Scientist: The target is a RES domain-containing protein from Microbacteriaceae: MPDPILEPVIATCSPELWRVGRSSDPMRFSSIQAEDAASPRNGNRFDVPGGEVLYAATSAEGAFAETISRFRPTAASLLLTNEPGEHFMTPGSIPAEWRTRRRLVRFSVNEPLPFLDVDKPATHTFLTAQMAPILDALEIANLDNATLRGTNRLLTRAVAEWAYTAQDDDGNFFYGGLRYESRLGPHECWAIFSGATIELNEELSIGKTDTSLLTTAREFGLVIH

The starting design is a 63-residue minibinder: MRERSRDEAFKGPSVLAHLQYLAERKRESGITIEEAEEEYRREFERISGNPEAIARFNRSVLR

This is the structural model for those sequences.
């Protein structure tokens, strides 16, 4: 009888990747300071302190969803907008400045390493075994999608760092990054680790009438300026 | 030519080392996670300006 299989789910990186990035350097990898490792406000969910991570989606809609969702009004702001006697309602807005300072890019990763799919039960089981003392210290009994999609950035960044540094006996990295589903909709997303060979295929200005932007903005109830 | 690694030693703060430290201190010494966090913060403050000391700390914890 062979040993029980305790293997994570691996994904092949999408051959076409989309990102909304700053116009000065739309392919800039994200990094965070160590002081921010636990912060839900600073940095991105799968950042690795001391490392570099690039975020992308399989579709332009996914890329927009991940970057414009912050313009959605909060419950508090809606209460101020909806004061008694006010008949004009202002939904959240995407400023023109946001659009003009950013680009929509389409790119690919040449010969990508396998990506760890962090949304799959087999990967949760695998990571639980690999990181058991850490999960116990965080008082996390079970690793699941609610936990990994939540706001505990120490956990999500510990998972990212584990994958970022994982190497075989010869020092070759196992993973090219993480595959995950957006918390904001059914969008496939990729956290791409430093060292990837990237081919930039297209860099576009973001117009008010971009179909993918319009679609995503409508889903979030946002006005495009 | 030479294949690029993701920096051969992690010479900055490490989330894994931080959390592993907390886990080991709780398990071995019976202190609370809060007490272990305070210990970690003091230890890391002492070495935070020294990349080699940070790398040694990370390696010793993650061993």
């Amino acid at each position: 009888m062979p040993d029980p299989i305790l293997e994570p789910v691996i994904a092949t990186c999408s051959p076409e990747l989309w990102r909304v990035g700053r116009s000065s350097d739309p392919m800039r990898f994200s990094s965070i300071q160590a002081e921010d490792a636990a912060s839900p406000r600073n940095g991105n969910r799968f950042d690795v302190p001391g490392g570099e991570v690039l975020y992308a989606a399989t579709s332009a809609e996914g890329a927009f969803a991940e970057t414009i969702s912050r313009f959605r009004p909060t419950a508090a702001s809606l209460l101020l907008t909806n004061e008694p006697g006010e008949h004009f309602m202002t939904p959240g807005s995407i400023p023109a400045e946001w659009r003009t300072r950013r680009r929509l890019v389409r790119f690919s990763v040449n010969e990508p390493l396998p990506f760890l799919d962090v949304d799959k039960p087999a990967t949760h089981t695998f990571l639980t075994a690999q990181m058991a003392p850490i999960l116990d210290a965080l008082e996390i009994a079970n690793l699941d999608n609610a936990t990994l999609r939540g706001t505990n950035r120490l956990l999500t960044r510990a998972v990212a760092e584990w994958a970022y540094t994982a190497q075989d006996d010869d020092g070759n990295f196992f993973y090219g990054g993480l595959r995950y589903e957006s918390r904001l909709g059914p969008h496939e997303c990729w956290a791409i680790f430093s060292g990837a060979t990237i081919e930039l295929n297209e860099e576009l200005s973001i117009g008010k009438t971009d179909t993918s932007l319009l679609t995503t903005a409508r889903e979030f109830g946002l006005v495009i300026h | 030519m030479r294949e690029r690694s993701r920096d051969e030693a992690f010479k900055g703060p490490s989330v894994l080392a931080h959390l592993q430290y907390l886990a080991e201190r709780k398990r071995e010494s019976g202190i609370t996670i809060e007490e272990a966090e305070e210990e970690y913060r003091r230890e890391f403050e002492r070495i935070s300006g020294n990349p080699e000391a940070i790398a040694r700390f990370n390696r010793s914890v993650l061993r």

Where does it sit?

Colleague: Against target helices bearing the nonpolar I134, L138, L154, A158 and W162. The binder's second helix rests V15, L16 and L19 there, while its S14 hydrogen-bonds to target E161. All structures and binding effects here come from computation, with nothing measured.

Scientist: What does the binder mutation pair L16→F/L22→A do?

Colleague: That design is predicted to bind much more weakly, so the start remains the current lead. Both positions are in the second helix: L16 lies against target A158, E161 and W162, while L22 has no lasting contact. The variant cannot be placed reliably, and neither mutation can be blamed alone.

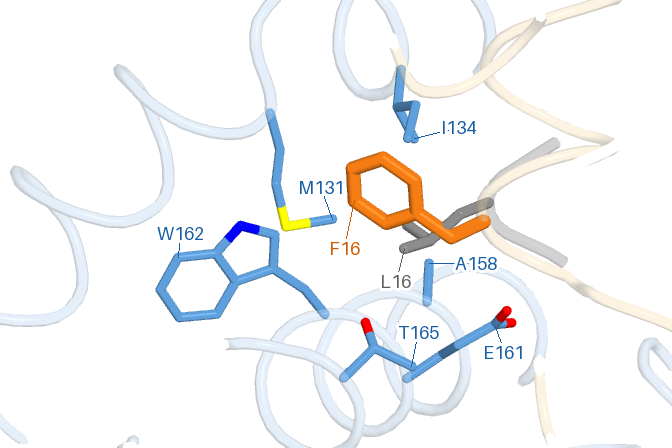
L16→F near target A158, E161 and W162, with the old side chain gray, the new one orange and target residues blue. Only one of the repeated predictions is pictured each time, with dashes for its possible hydrogen bonds; the description keeps to bonds found in a majority of the models.

Scientist: And L16→R?

Colleague: Predicted binding is about the same, and leucine stays. Arginine keeps leucine's packing partners and adds target I134, a salt bridge to E161 and a hydrogen bond to T165. The backbone bond to E161 disappears, as does binder I33's contact with target A137, so gains may offset losses.

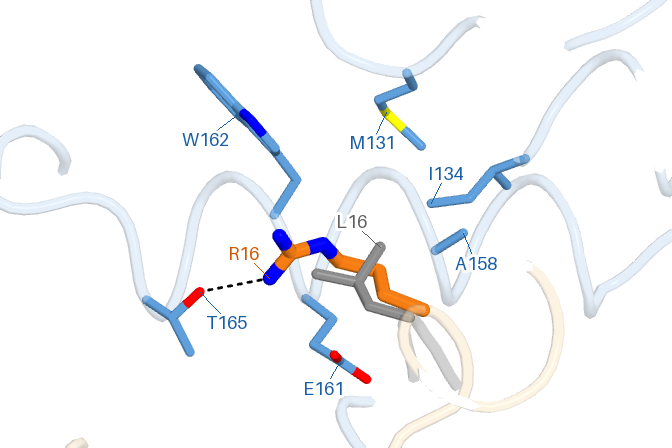
L16→R among target I134, E161, W162 and T165.

Scientist: What about P13→A, in the loop before the second helix?

Colleague: Expected binding is essentially unchanged, so proline remains. It rests on target A34, whereas alanine only grazes target A34 and P49. Elsewhere, binder R4 gains a backbone hydrogen bond to target S194.

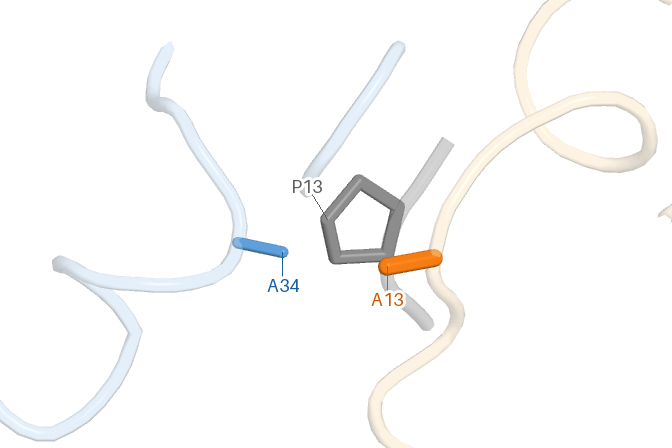
P13→A beside target A34.

Scientist: How does R6→T/D7→E, in the first helix, fare?

Colleague: It is predicted to bind more tightly and becomes the current lead. R6 hydrogen-bonds to the target backbone at Y164, Y175 and S194; the smaller threonine instead touches target T165 and bonds to Q167. Binder R4 takes over the Y164 bond, R2 bonds to target S194, and M1 meets target F29. This rearrangement may be what helps. Position 7 makes no persistent contact either way, but the mutations' effects cannot be separated.

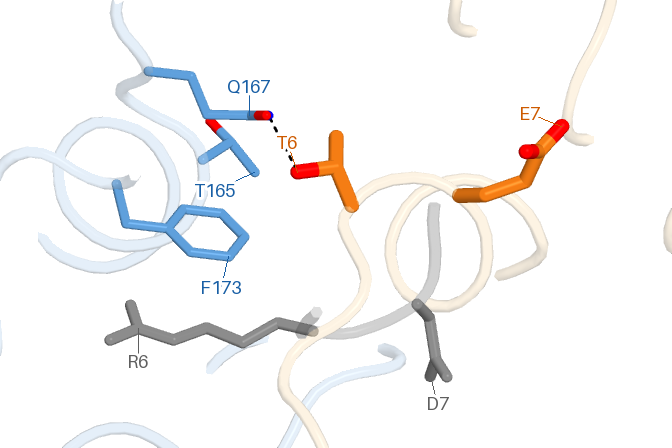
R6→T/D7→E near target T165, Q167 and F173, with the old binder laid onto the new pose.

Scientist: And V15→P, at the start of the second helix?

Colleague: A stronger binder is expected, and the mutation carries forward. Like valine, proline nestles against target P49, L154, R157 and A158, though it lacks the backbone NH that bonds to E161. Binder L19 now reaches target L155, and T6 trades its bond to target Q167 for contact with F173. Proline often suits a helix's beginning and may steady this one.

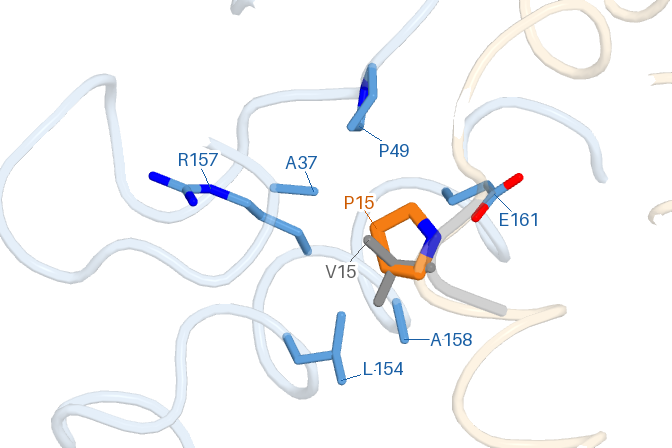
V15→P among target P49, L154, R157, A158 and E161.

Scientist: What happens with A9→I, in the first helix?

Colleague: This design is predicted to bind more tightly, making it the current lead. Alanine offers a backbone hydrogen bond to target G50; isoleucine instead fits against target V48, G50, E161 and Y164. Burying more nonpolar surface plausibly outweighs losing that bond and the contacts made by binder M1 and R2.

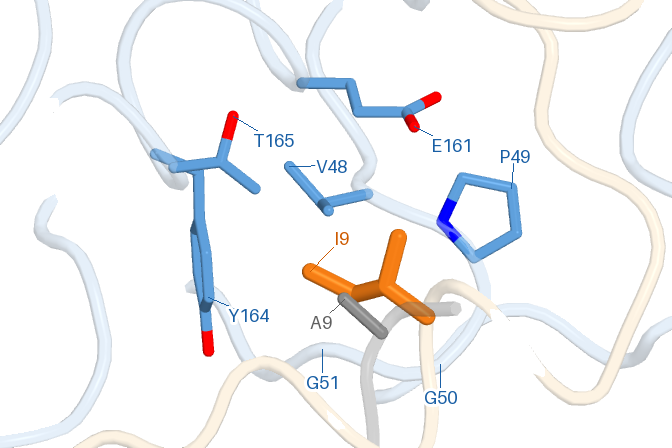
A9→I among target V48, G50, E161 and Y164.

Scientist: How about L16→V?

Colleague: It is expected to be a weaker binder, so leucine stays. Valine keeps target A158 and E161 but loses W162, probably because it is too short to reach.

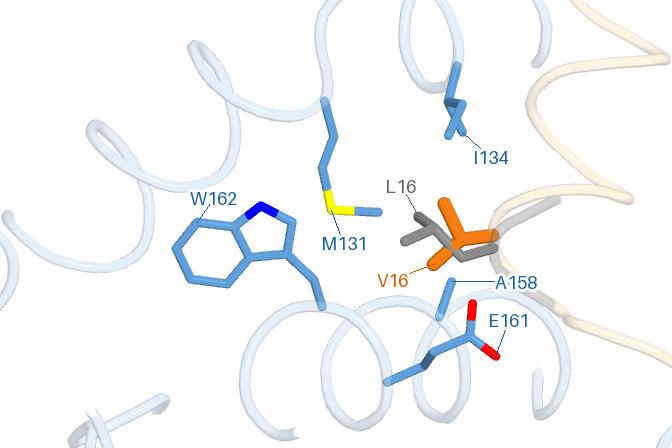
L16→V near target A158, E161 and W162.

Scientist: And R2→E, near the binder's N-terminus?

Colleague: Predicted binding hardly moves, and the mutation is left out. Arginine only brushes target S194, and glutamate G195, so charge seems to matter little here.

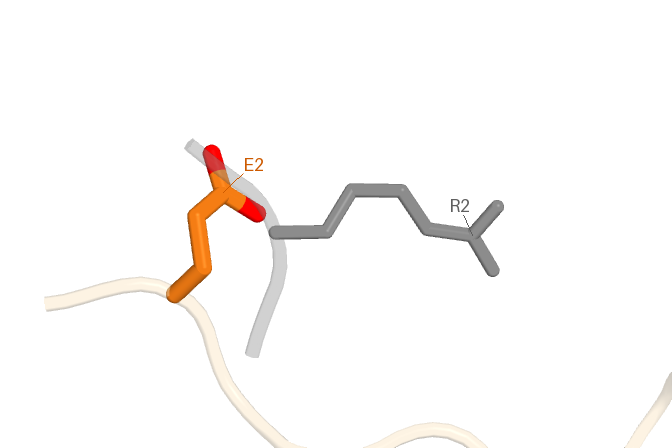
R2→E, with no target residue close enough to be drawn.

Scientist: What comes of S14→P/L19→K?

Colleague: The prediction is a much weaker binder, and neither mutation is kept. In the current lead, loop residue S14 bonds to target E161, and L19 sits among target I134, L138, L154 and L155. Proline removes a hydroxyl, and lysine brings charge to a greasy patch. Either could hurt, but there is no trustworthy pose, and their effects are not separated.

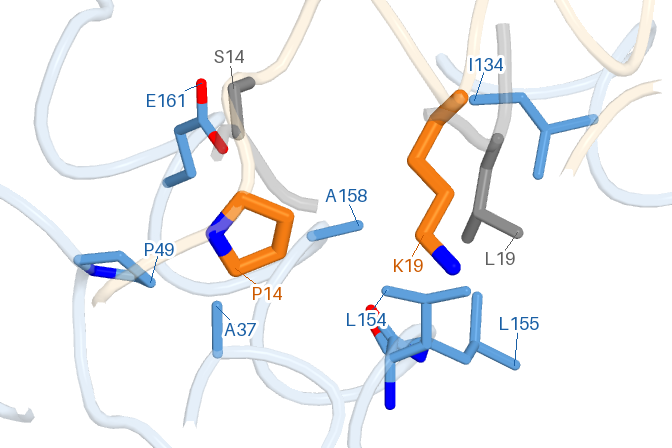
S14→P/L19→K near target I134, L154, L155 and E161, with the variant laid onto the earlier design's pose.

Scientist: What does L16→K give?

Colleague: A design predicted to bind much more weakly, which is dropped. No dependable pose shows what replaces leucine's contacts with target A158, E161 and W162. Charge alone is an unlikely cause, since arginine is tolerated in the starting design. Perhaps lysine cannot reproduce its bonds to both E161 and T165.

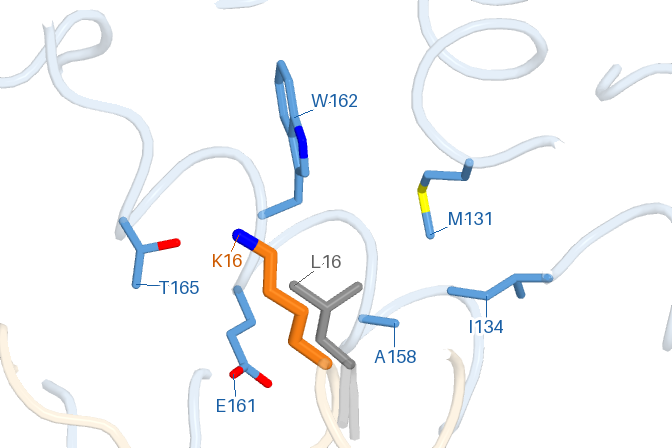
L16→K near target E161, W162 and T165, with the variant laid onto the earlier design's pose.

Scientist: And L19→Y?

Colleague: It is expected to be a far weaker binder, so the current lead stands. Tyrosine keeps target I134, L138 and L154 but loses L155. Binder P15 and H18 also come off target L154, and L16 off target A158. The bulky ring may displace the helix, at a cost that a new salt bridge from binder K26 to target D136 does not repay.

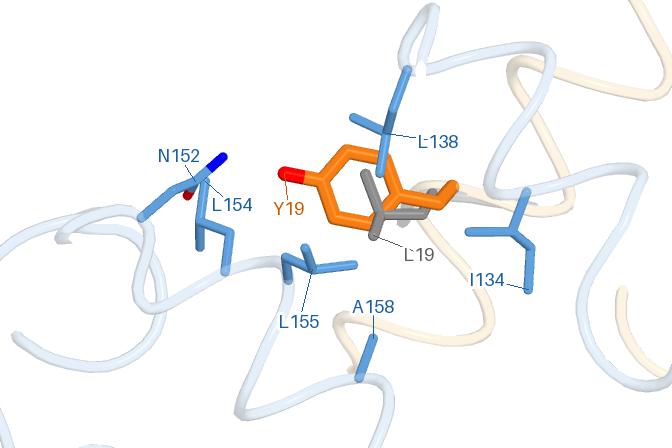
L19→Y among target I134, L138, L154 and L155.

Scientist: Back in the loop, what about P13→L?

Colleague: That is predicted to bind more weakly, and proline is retained. P13 now touches target A34 and A37, while leucine meets only A34. Binder R2 also replaces R4 against target Y164 and F173. Since alanine is tolerated in the starting design, leucine's bulk may matter more than the missing ring.

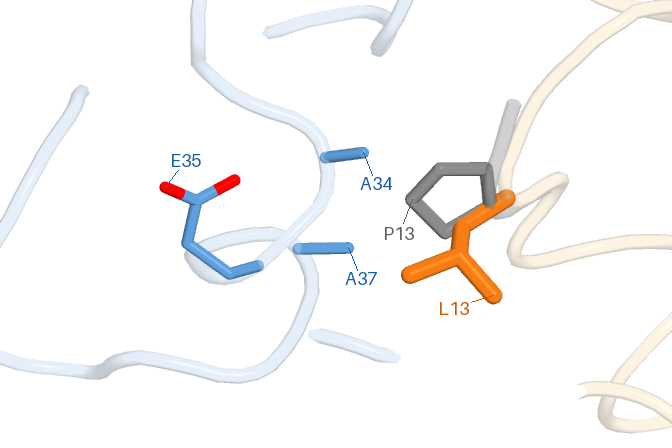
P13→L beside target A34, E35 and A37.

Scientist: How does L16→A compare?

Colleague: A much weaker binder is expected, so it is set aside. The backbone bond to target E161 survives, but the packing against A158, E161 and W162 vanishes, presumably because a methyl group cannot fill the space. Binder P15, A23 and I33 lose contacts too.

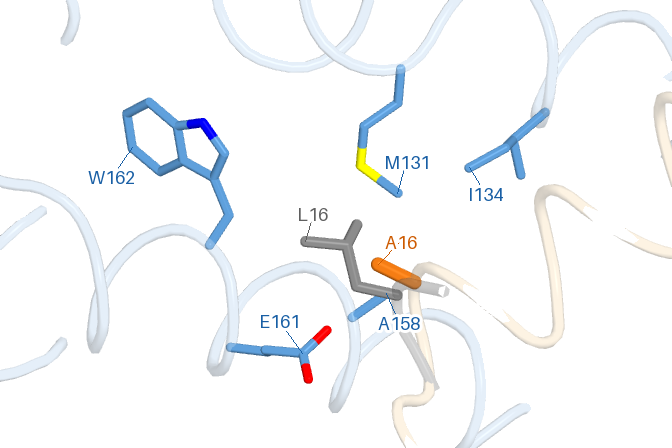
L16→A facing target A158, E161 and W162.

Scientist: And L16→I?

Colleague: This one is predicted to bind more weakly, and leucine again stays. Isoleucine keeps the same partners, yet binder P15, A23 and I33 part from target L154, P133 and A137, respectively. Branching nearer the backbone may shift how the helix sits.

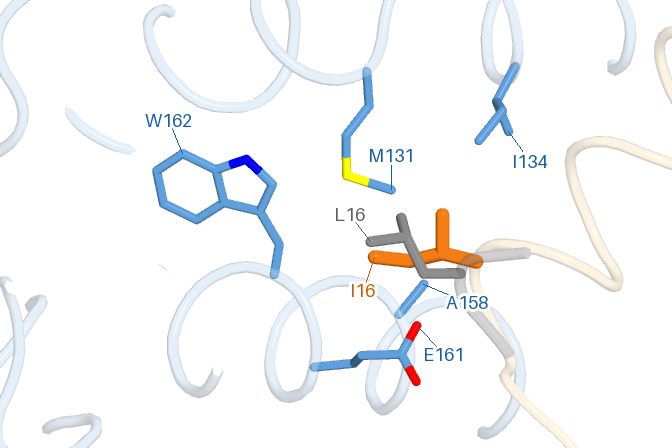
L16→I beside target A158, E161 and W162.

Scientist: What about L19→M?

Colleague: Methionine is expected to make a weaker binder and is not adopted. Both side chains touch target I134, L138, L154 and L155, so the contacts do not explain the difference.

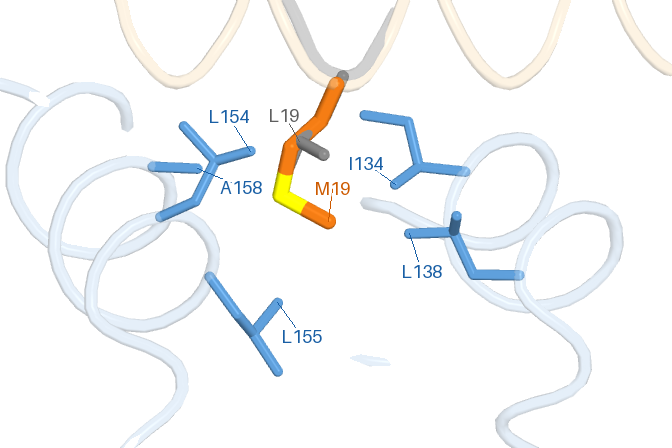
L19→M among target I134, L138, L154 and L155.

Scientist: And its helix neighbor, Q20→M?

Colleague: Predicted binding stays level, leaving the current lead in place. Glutamine skims target I134, while methionine settles against P133 and I134. Extra nonpolar contact here brings no evident benefit.

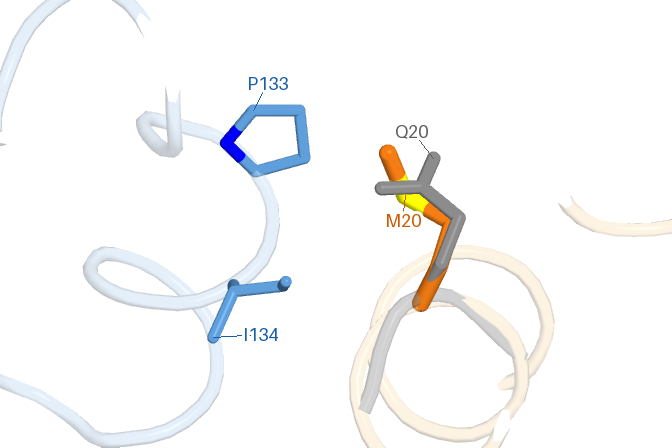
Q20→M beside target P133 and I134.

Scientist: Which design is best overall?

Colleague: The one carrying R6→T/D7→E/A9→I/V15→P. It is predicted to bind far more tightly than the start, with a confidently modelled interface: MRERSTEEIFKGPSPLAHLQYLAERKRESGITIEEAEEEYRREFERISGNPEAIARFNRSVLR

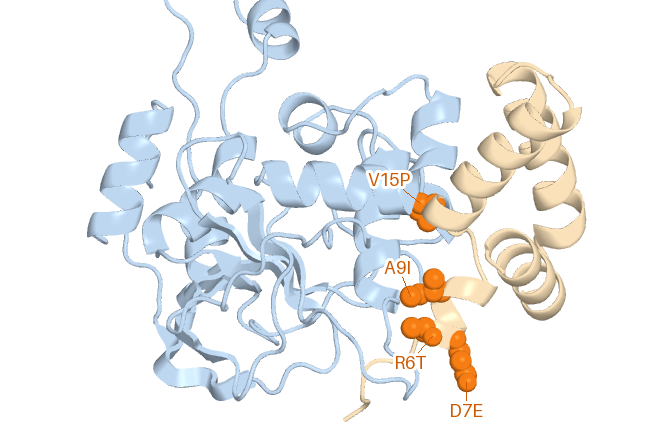
The whole final complex, with the target pale blue, the binder pale orange and side chains that differ from the start as orange spheres.

Scientist: So what does this target want from a binder?

Colleague: The predictions favor a closely fitted nonpolar face: proline at binder position 15 against target P49 and L154, leucine at 16 reaching target W162, leucine at 19 among target I134, L138, L154 and L155, and isoleucine at 9 against target V48 and Y164. Around it, binder S14 and the L16 backbone hydrogen-bond to target E161, and, with T6 and E7 present, R4 bonds to the target backbone at Y164, Y175 and S194.

They disfavor shorter or beta-branched side chains and lysine at binder position 16, although arginine is tolerated in the starting design. They also argue against tyrosine or methionine at 19, leucine at 13, and the pairs S14→P/L19→K and L16→F/L22→A. At the center of this interface, shape appears to matter as much as being nonpolar.